# A helical minibinder on the strands of a DUF6916 protein

Target, a DUF6916 domain-containing protein from Flavobacterium: MDITLLSVNNFNSLLNTIFVIKISEEVQLDAELISATEFNSYSPLERTPFSLVFRTQQKDEYYEQGIFTVIHPQEGNLELFLTPLGFDEVGMKYEAVFS

Starting binder, 80 residues: HDTPEEKRKKAEIKKLKPEAYGLFREIMKIVYAEKDLDKAHEIRREGQMLMNIIANSNEAKDYERVKLNVQGLKEIIKNN

A model of the two together, with the target as the first chain:
């Protein structure tokens, strides 16, 4: 799937559903899509830039930024550059930003 | 079954990805030092957008796109 063809609308119906983040071949994390938000910025593509925030149940440890496979059981998978945003009372949040 | 040119471009992409990660780490130093939180957020998101494109670029046809996005990371650092 070419991520340059996606828009925030592709993710609105997936809010609050569970994705899987593959950290490695041996490590996977369940993550809830908690936010899909457009923002005002220049984009070299025709779509409006947007961010996705995924939240895991990690309480103390987290993974540094990187490229991870993010899987939805019904919609398929993507390679996303995820960055850690910080913990809330549920777990660690990770953000992907689309241009 | 790649041509020699396609093999060269894929090899260059593999070299450019670690460079891009290093550039993004430099951008995050700028972000963490920035006192204007709105500006810091904008700088971070510019870097994240470029990295997300680079992350999804693995084929020879993506070579020019990777180069442009790596140059974009360098421009963020230069301009801030």
């Amino acid at each position: 799937m070419d991520i340059t063809l996606l828009s925030v609308n592709n993710f609105n119906s997936l809010l609050n559903t569970i994705f899987v983040i593959k950290i490695s071949e041996e490590v996977q994390l369940d993550a809830e899509l908690i936010s899909a938000t457009e923002f005002n910025s220049y984009s070299p593509l025709e779509r409006t830039p947007f961010s996705l925030v995924f939240r895991t149940q990690q309480k103390d440890e987290y993974y540094e930024q990187g490229i991870f496979t993010v899987i939805h059981p019904q919609e398929g998978n993507l390679e996303l550059f995820l960055t850690p945003l910080g913990f809330d009372e549920v777990g660690m949040k990770y953000e992907a930003v689309f241009s | 079954h790649d041509t020699p040119e396609e093999k060269r471009k894929k090899a260059e992409i593999k070299k450019l990805k670690p460079e891009a990660y290093g550039l993004f780490r430099e951008i995050m130093k700028i972000v963490y030092a920035e006192k204007d939180l709105d500006k810091a957020h904008e700088i971070r998101r510019e870097g994240q957008m470029l990295m997300n494109i680079i992350a999804n670029s693995n084929e020879a046809k993506d070579y020019e796109r990777v180069k442009l996005n790596v140059q974009g990371l360098k421009e963020i650092i230069k301009n801030n």

The site lay mainly on the target's β-strands, where nonpolar Ile67, Phe81 and Val97 sat alongside polar Glu79, Thr83 and Glu95. The target's N-terminal residues and a loop bearing Phe39 bordered this surface. Helix 2 of the binder supplied most of the starting contacts, and helix 1 the rest.

All structures and effects described here came from computation, and none was measured experimentally. Each trial altered the best design so far, called the reference, and was compared with it.

## The strand surface around Glu79 and Phe81 of the target

Trial 1 made N56K in helix 2, where Asn56 had packed against the target's Ile3 and Glu79 and hydrogen-bonded to the Glu79 backbone. Carrying N56K, the design was predicted to bind more weakly than the reference and was set aside. It could not be placed reliably on the target, perhaps because a long lysine needed more room than the strand allowed.

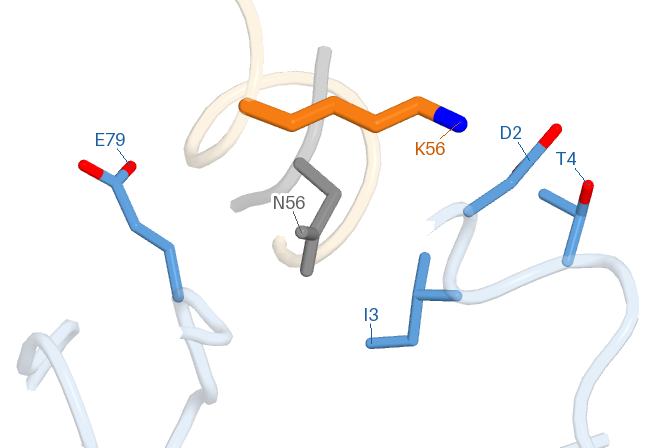
N56K beside target Asp2, Ile3, Thr4 and Glu79, with the old side chain gray, the new one orange and target residues blue. In every panel, a dashed line is a polar contact in that particular model; the description keeps to bonds found in a majority of the models.

Trial 2 combined Y21W in helix 1 with R44K in helix 2. Tyr21 had rested on the target's Gly66, Ile67 and Phe81 and hydrogen-bonded to the Ile67 backbone, while Arg44 had hydrogen-bonded to target Thr83. With both substitutions, recognition was expected to deteriorate. The bound geometry was uncertain, and either tryptophan's bulk or lysine's shorter reach could have been responsible.

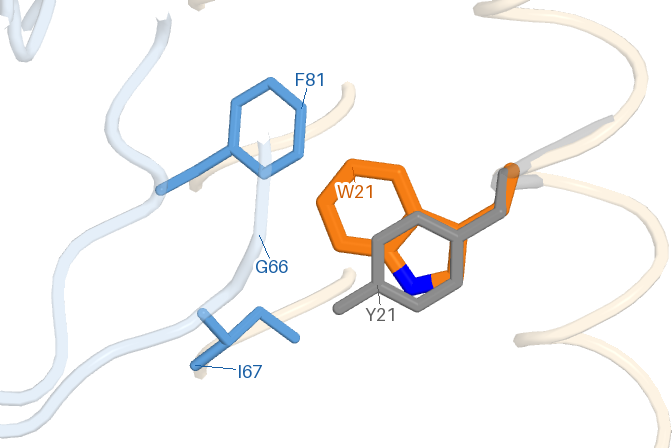
Y21W overlaid on the reference pose, with target Gly66, Ile67 and Phe81.

Trial 3 introduced F24H in helix 1, replacing a ring that lay against the target's Gln65, Phe81 and Thr83. F24H sent modelled binding down relative to the reference. No dependable complex emerged, and the smaller, more polar imidazole was plausibly a poorer partner for Phe81.

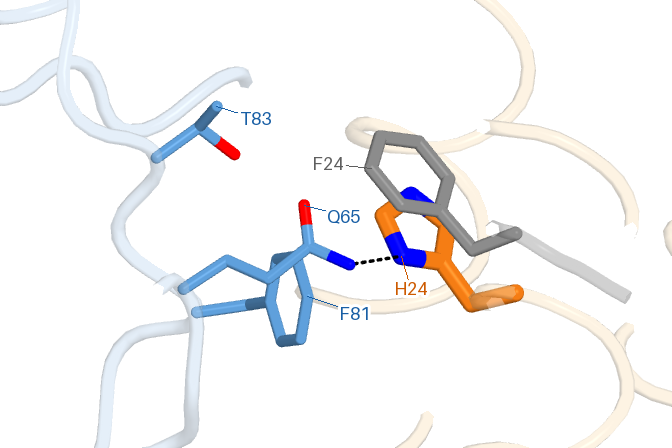
F24H with target Gln65, Phe81 and Thr83.

Trial 4 made N56G, removing the side chain that met the target's Ile3 and Glu79. Predicted binding with N56G improved greatly, and this variant became the reference. Gly56 only grazed those residues, but the binder's Arg65 gained packing against target Thr4. Together with the lysine result, this suggested that a side chain at position 56 hindered close seating of the binder, enough to outweigh glycine's usual cost to a helix.

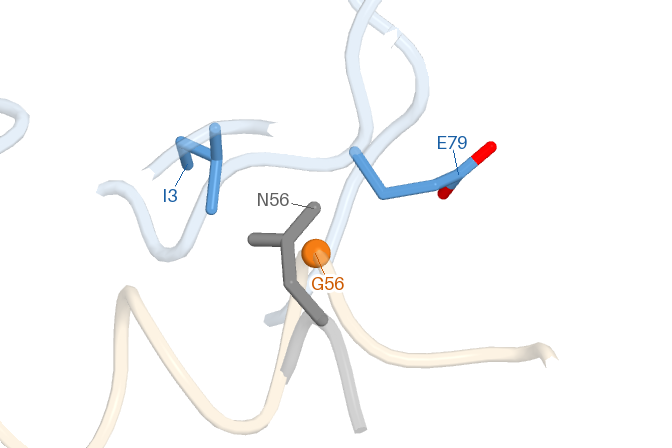
N56G with target Ile3 and Glu79.

## The target's N-terminus and the central strands

Trial 5 placed R65P in helix 3, where Arg65 had formed a salt bridge with the target's Asp2 and leaned on Thr4. Carrying proline, the design was predicted to be a far weaker binder than the reference. Pro65 made no lasting contact with the target. Besides removing the charge pair, proline may have distorted the helix, since it lacks a backbone amide hydrogen.

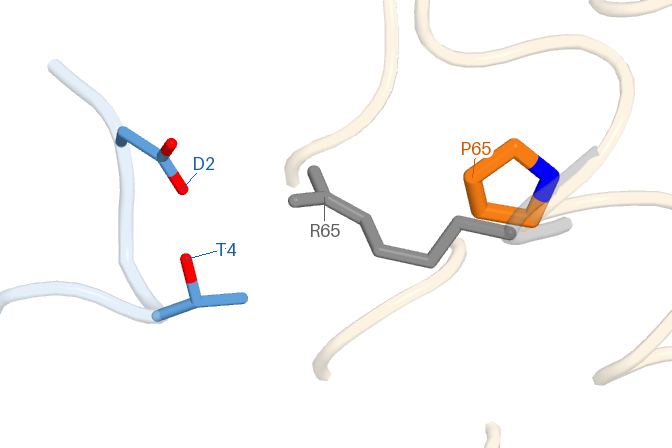
R65P with target Asp2 and Thr4.

Trial 6 made A55R in helix 2, where the alanine methyl had nestled among the target's Ile67, Leu80 and Phe81. With this substitution, recognition was expected to deteriorate sharply. No reliable binding mode was found. A long, charged side chain probably could not be accommodated in that small nonpolar space.

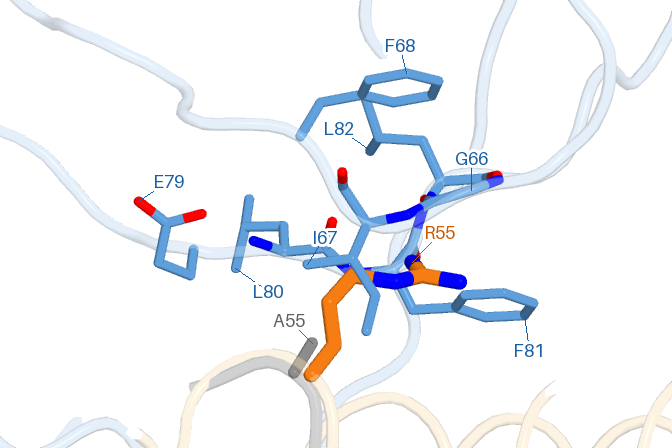
A55R overlaid on the reference pose, with target residues including Ile67, Leu80 and Phe81.

Trial 7 introduced M51V in helix 2, where methionine had lain against the target's Phe81. M51V took computed binding far below that of the reference and left the binder's placement unresolved. Valine, though also nonpolar, may have been too short to reach the ring, and its β-branched shape generally suits helices less well.

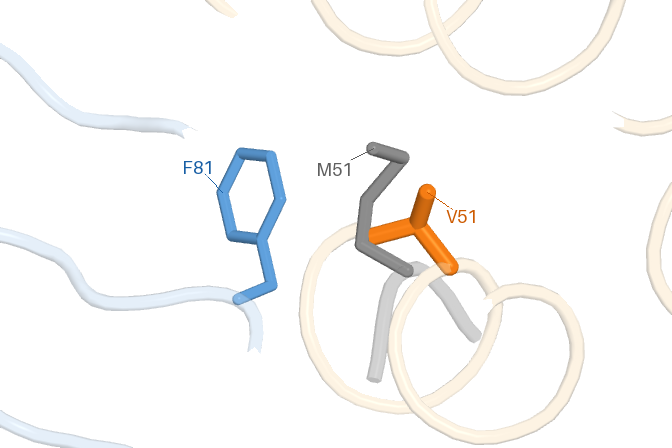
M51V with target Phe81.

Trial 8 paired N52Q with I53V in helix 2. Asn52 had hydrogen-bonded to the target backbone at Phe81 and Val97 and packed against Val97, whereas Ile53 had only brushed the target. Predicted binding with the pair worsened.

Gln52 bonded to the target backbone at Glu79 and Phe81 and touched Ile3, Leu80, Val97 and Phe98, while Val53 skimmed Ser99. The binder's Ala55 lost its packing with target Leu80 and Phe81, as did its Arg65 with Thr4. The helix may have shifted, although this trial alone could not assign the effect to either substitution.

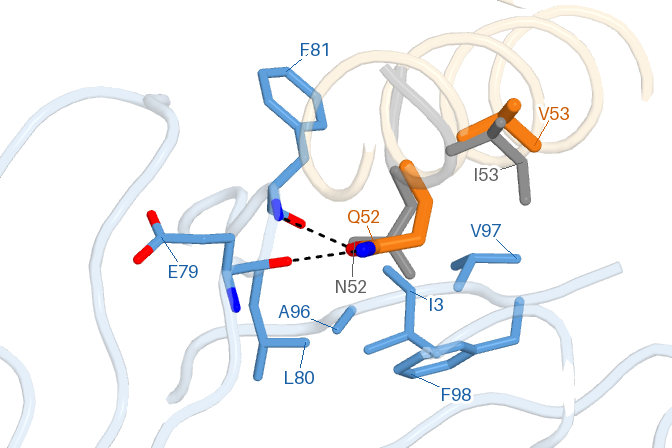
N52Q and I53V with target residues including Glu79, Phe81 and Val97.

## The flank around Phe39, Thr83 and Val97 of the target

Trial 9 combined R45K and A55M, both in helix 2. Arg45 had packed against the target's Phe39 and formed a salt bridge with Glu95, and Ala55 had met target Ile67, Leu80 and Phe81. Carrying both, the design was predicted to bind far more weakly than the reference. Its orientation was uncertain. Crowding at position 55 would agree with A55R, but a contribution from lysine could not be excluded.

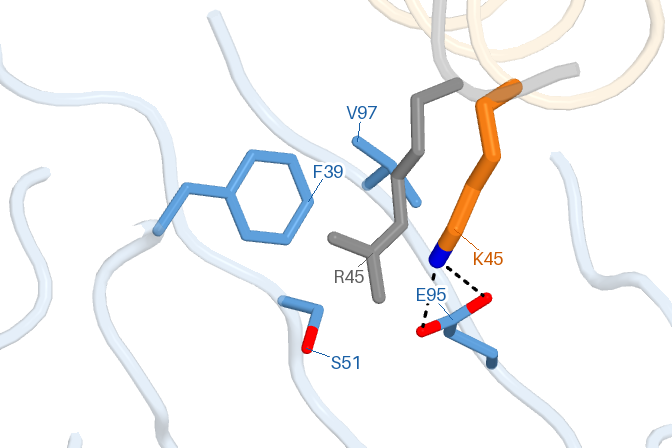
R45K with target Phe39, Ser51, Glu95 and Val97.

Trial 10 joined M49F in helix 2 to R65Y in helix 3. Met49 had covered the target's Val97, Phe98 and Ser99, and Arg65 had engaged its Asp2 and Thr4. With these substitutions, recognition was expected to deteriorate severely. No trustworthy complex was obtained. A rigid ring may have fitted less well than flexible methionine, and tyrosine could not supply the salt bridge, but the two effects were not separated.

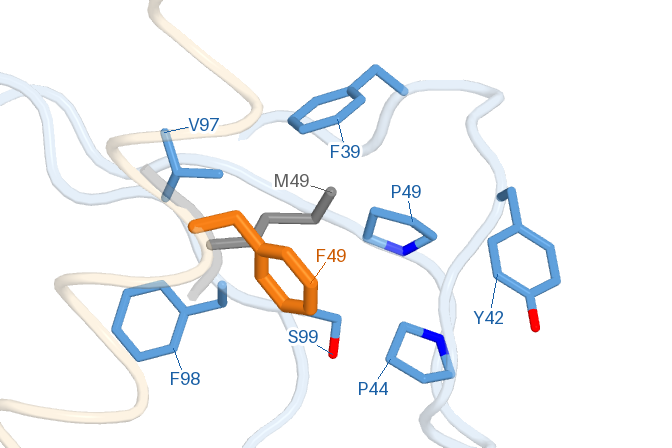
M49F with target residues including Pro49, Val97, Phe98 and Ser99.

Trial 11 made R44G, deleting the side chain that hydrogen-bonded to the target's Thr83. R44G drove modelled binding far down relative to the reference, with no well-defined bound arrangement. Losing the bond and loosening helix 2 were both plausible causes. Glycine apparently brought no compensating gain in fit here, unlike at position 56.

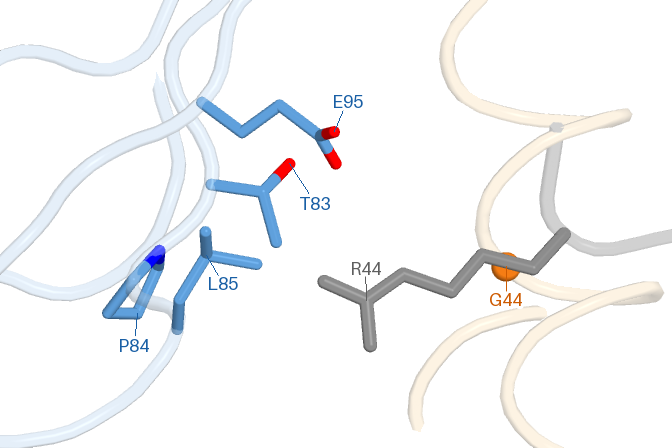
R44G with target Thr83, Pro84, Leu85 and Glu95.

Trial 12 made R44H and R45P, replacing the arginine bonded to target Thr83 and its neighbour, which contacted target Phe39 and Glu95. Predicted binding with the pair worsened greatly, and the contacts could not be established. Histidine may have fallen short of Thr83, proline may have disrupted helix 2, or both.

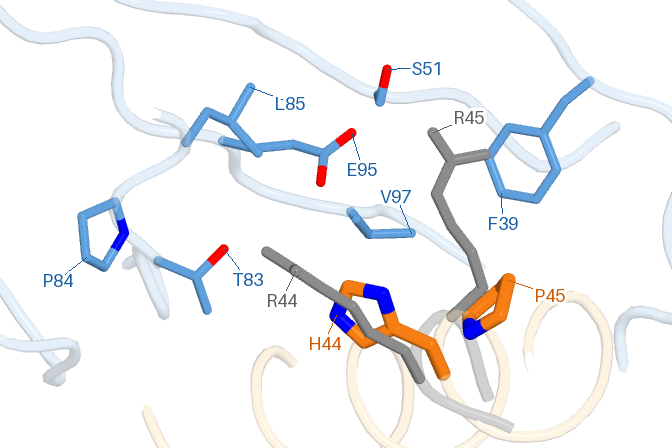
R44H and R45P overlaid on the reference pose, with target residues including Phe39, Thr83 and Glu95.

## The target backbone at Phe81 and Val97

Trial 13 made N52Q alone, lengthening by one methylene the amide that bridged the target backbone at Phe81 and Val97. Carrying N52Q, the design was predicted to be a weaker binder than the reference.

Gln52 again bonded to the target backbone at Glu79 and Phe81, and it packed against Ile3, Leu80 and Phe98. The binder's Phe24 gained contact with target Thr83, but its Tyr21 lost Gly66, and its Ala55 lost Leu80 and Phe81. Glutamine thus sufficed to disturb the packing around Ala55, probably by propping the helix away from the strands.

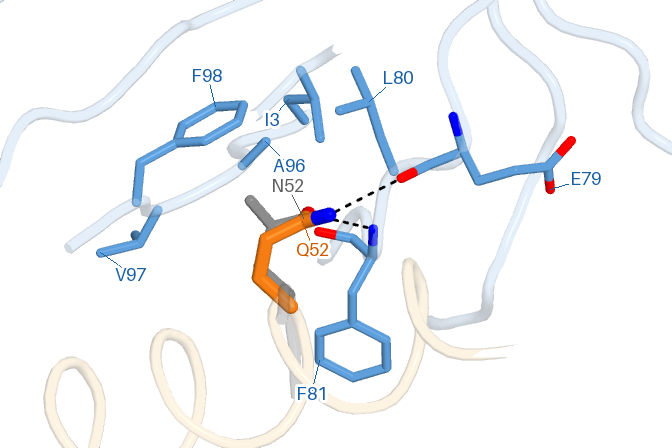
N52Q with target residues including Glu79, Leu80, Phe81 and Val97.

Trial 14 made N52L, exchanging the same bridging amide for a nonpolar group of similar size. With leucine, recognition was expected to deteriorate steeply. No credible placement was found. Leucine's side chain cannot form hydrogen bonds, so the larger penalty than with glutamine suggested that the target backbone needed a polar partner here.

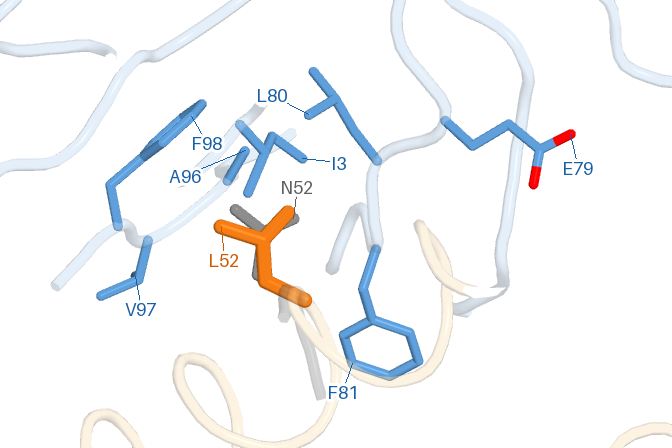
N52L with target residues including Phe81, Ala96 and Val97.

## The edges of the site

Trial 15 introduced R65I at the helix 3 arginine that paired with the target's Asp2 and touched Thr4. R65I brought computed binding down relative to the reference. Ile65 found no persistent partner, although the binder's Phe24 gained contact with target Thr83. The lost salt bridge probably mattered, and the milder penalty than with proline was consistent with a better-preserved helix.

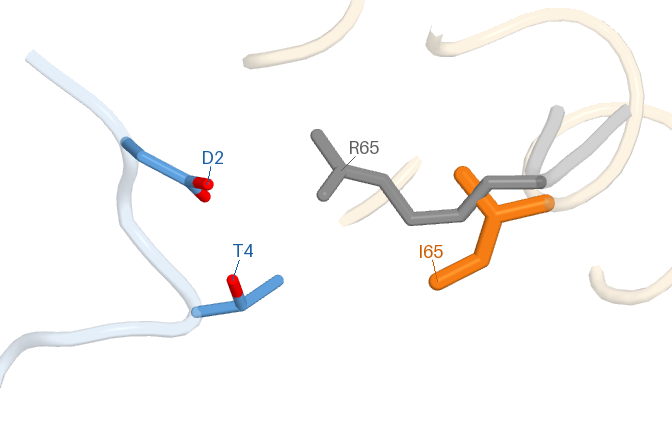
R65I with target Asp2 and Thr4.

Trial 16 combined R45L in helix 2 with D62F in helix 3. Arg45 had contacted the target's Phe39 and paired with Glu95, while Asp62 had no regular partner on the target. Predicted binding with the pair improved, and both substitutions joined N56G in the reference.

Leu45 packed against target Phe39, Tyr42 and Val97, and Phe62 against target Asp2. The binder's Met49 exchanged contact with Phe98 for Pro49, and its Arg65 gained a hydrogen bond to Thr4. Added packing may have outweighed the lost Glu95 salt bridge, but neither substitution was tested alone.

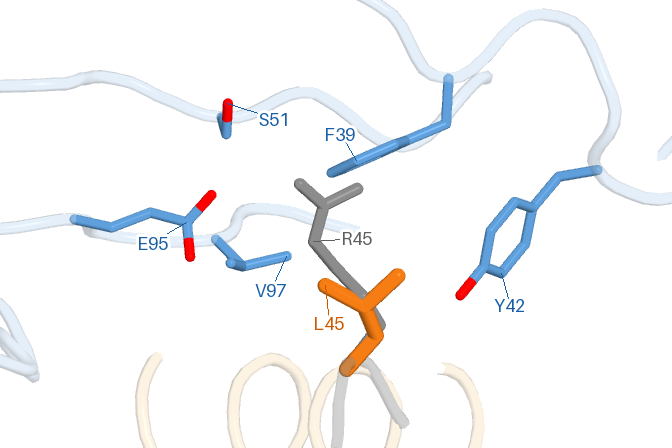
R45L with target residues including Phe39, Tyr42, Glu95 and Val97.

Trial 17 made Y21L in helix 1. In the reference, Tyr21 touched the target's Gly66 and Phe81 but no longer had its original contacts with Ile67. Carrying Y21L, the design was predicted to be a stronger binder, and the substitution was kept.

Leu21 packed against target Gly66, Ile67 and Phe81. The binder's Glu59 gained a hydrogen bond to the backbone of target Met1, while its Arg65 lost the bond to Thr4. Compact leucine probably fitted this patch better than a large ring, a reading compatible with the earlier variant containing Y21W.

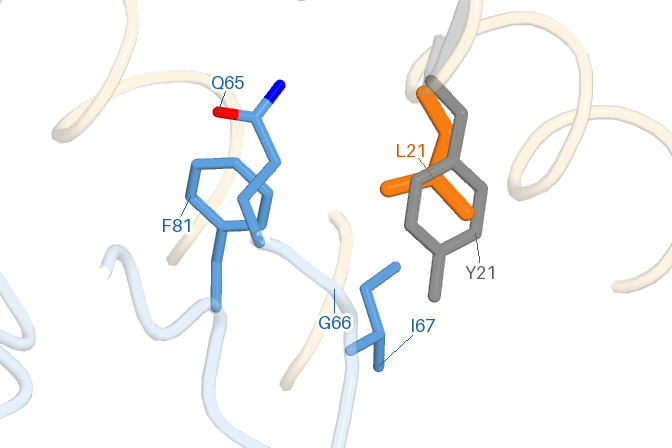
Y21L with target Gln65, Gly66, Ile67 and Phe81.

## The interface as a whole

The highest-ranked variant carried Y21L, R45L, N56G and D62F, and was predicted to bind far better than the starting design, with a confidently modelled interface.

Its sequence was: HDTPEEKRKKAEIKKLKPEALGLFREIMKIVYAEKDLDKAHEIRLEGQMLMNIIAGSNEAKFYERVKLNVQGLKEIIKNN

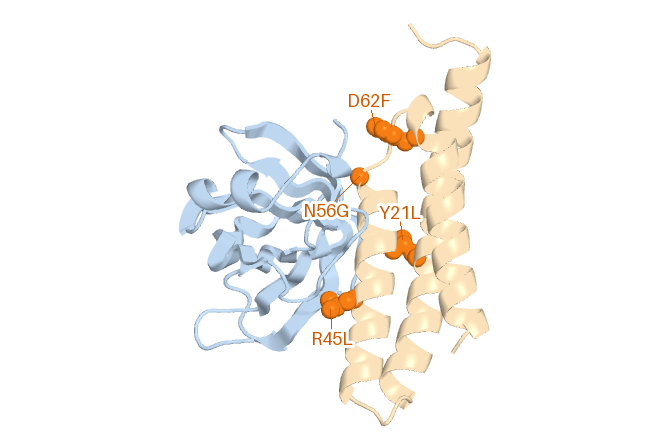
The final complex, with the target pale blue, the binder pale orange and side chains that differ from the start as orange spheres.

The predictions favored a binder whose helix 2 lay close against the target's strands. That meant glycine at position 56, whose backbone hydrogen-bonded to that of target Glu79 in the final model, and a small alanine at 55. Asparagine at 52 bridged the target backbone at Phe81 and Val97, and a long, flexible methionine at 51 reached the Phe81 ring. The binder's Gln48 bonded to target Thr83 and Glu95 but was never varied, and its Met49 was changed only in a pair.

Around this centre, the predictions favored nonpolar leucine at 21 and phenylalanine at 24 over target Phe81, leucine at 45 together with phenylalanine at 62, and arginine at 65 opposite target Asp2. Arginine was also preferred to glycine at 44, although the final contacts did not explain why. They disfavored long side chains at 55 and 56, a longer or nonpolar replacement for Asn52, valine at 51, histidine at 24 and proline within the contacting helices.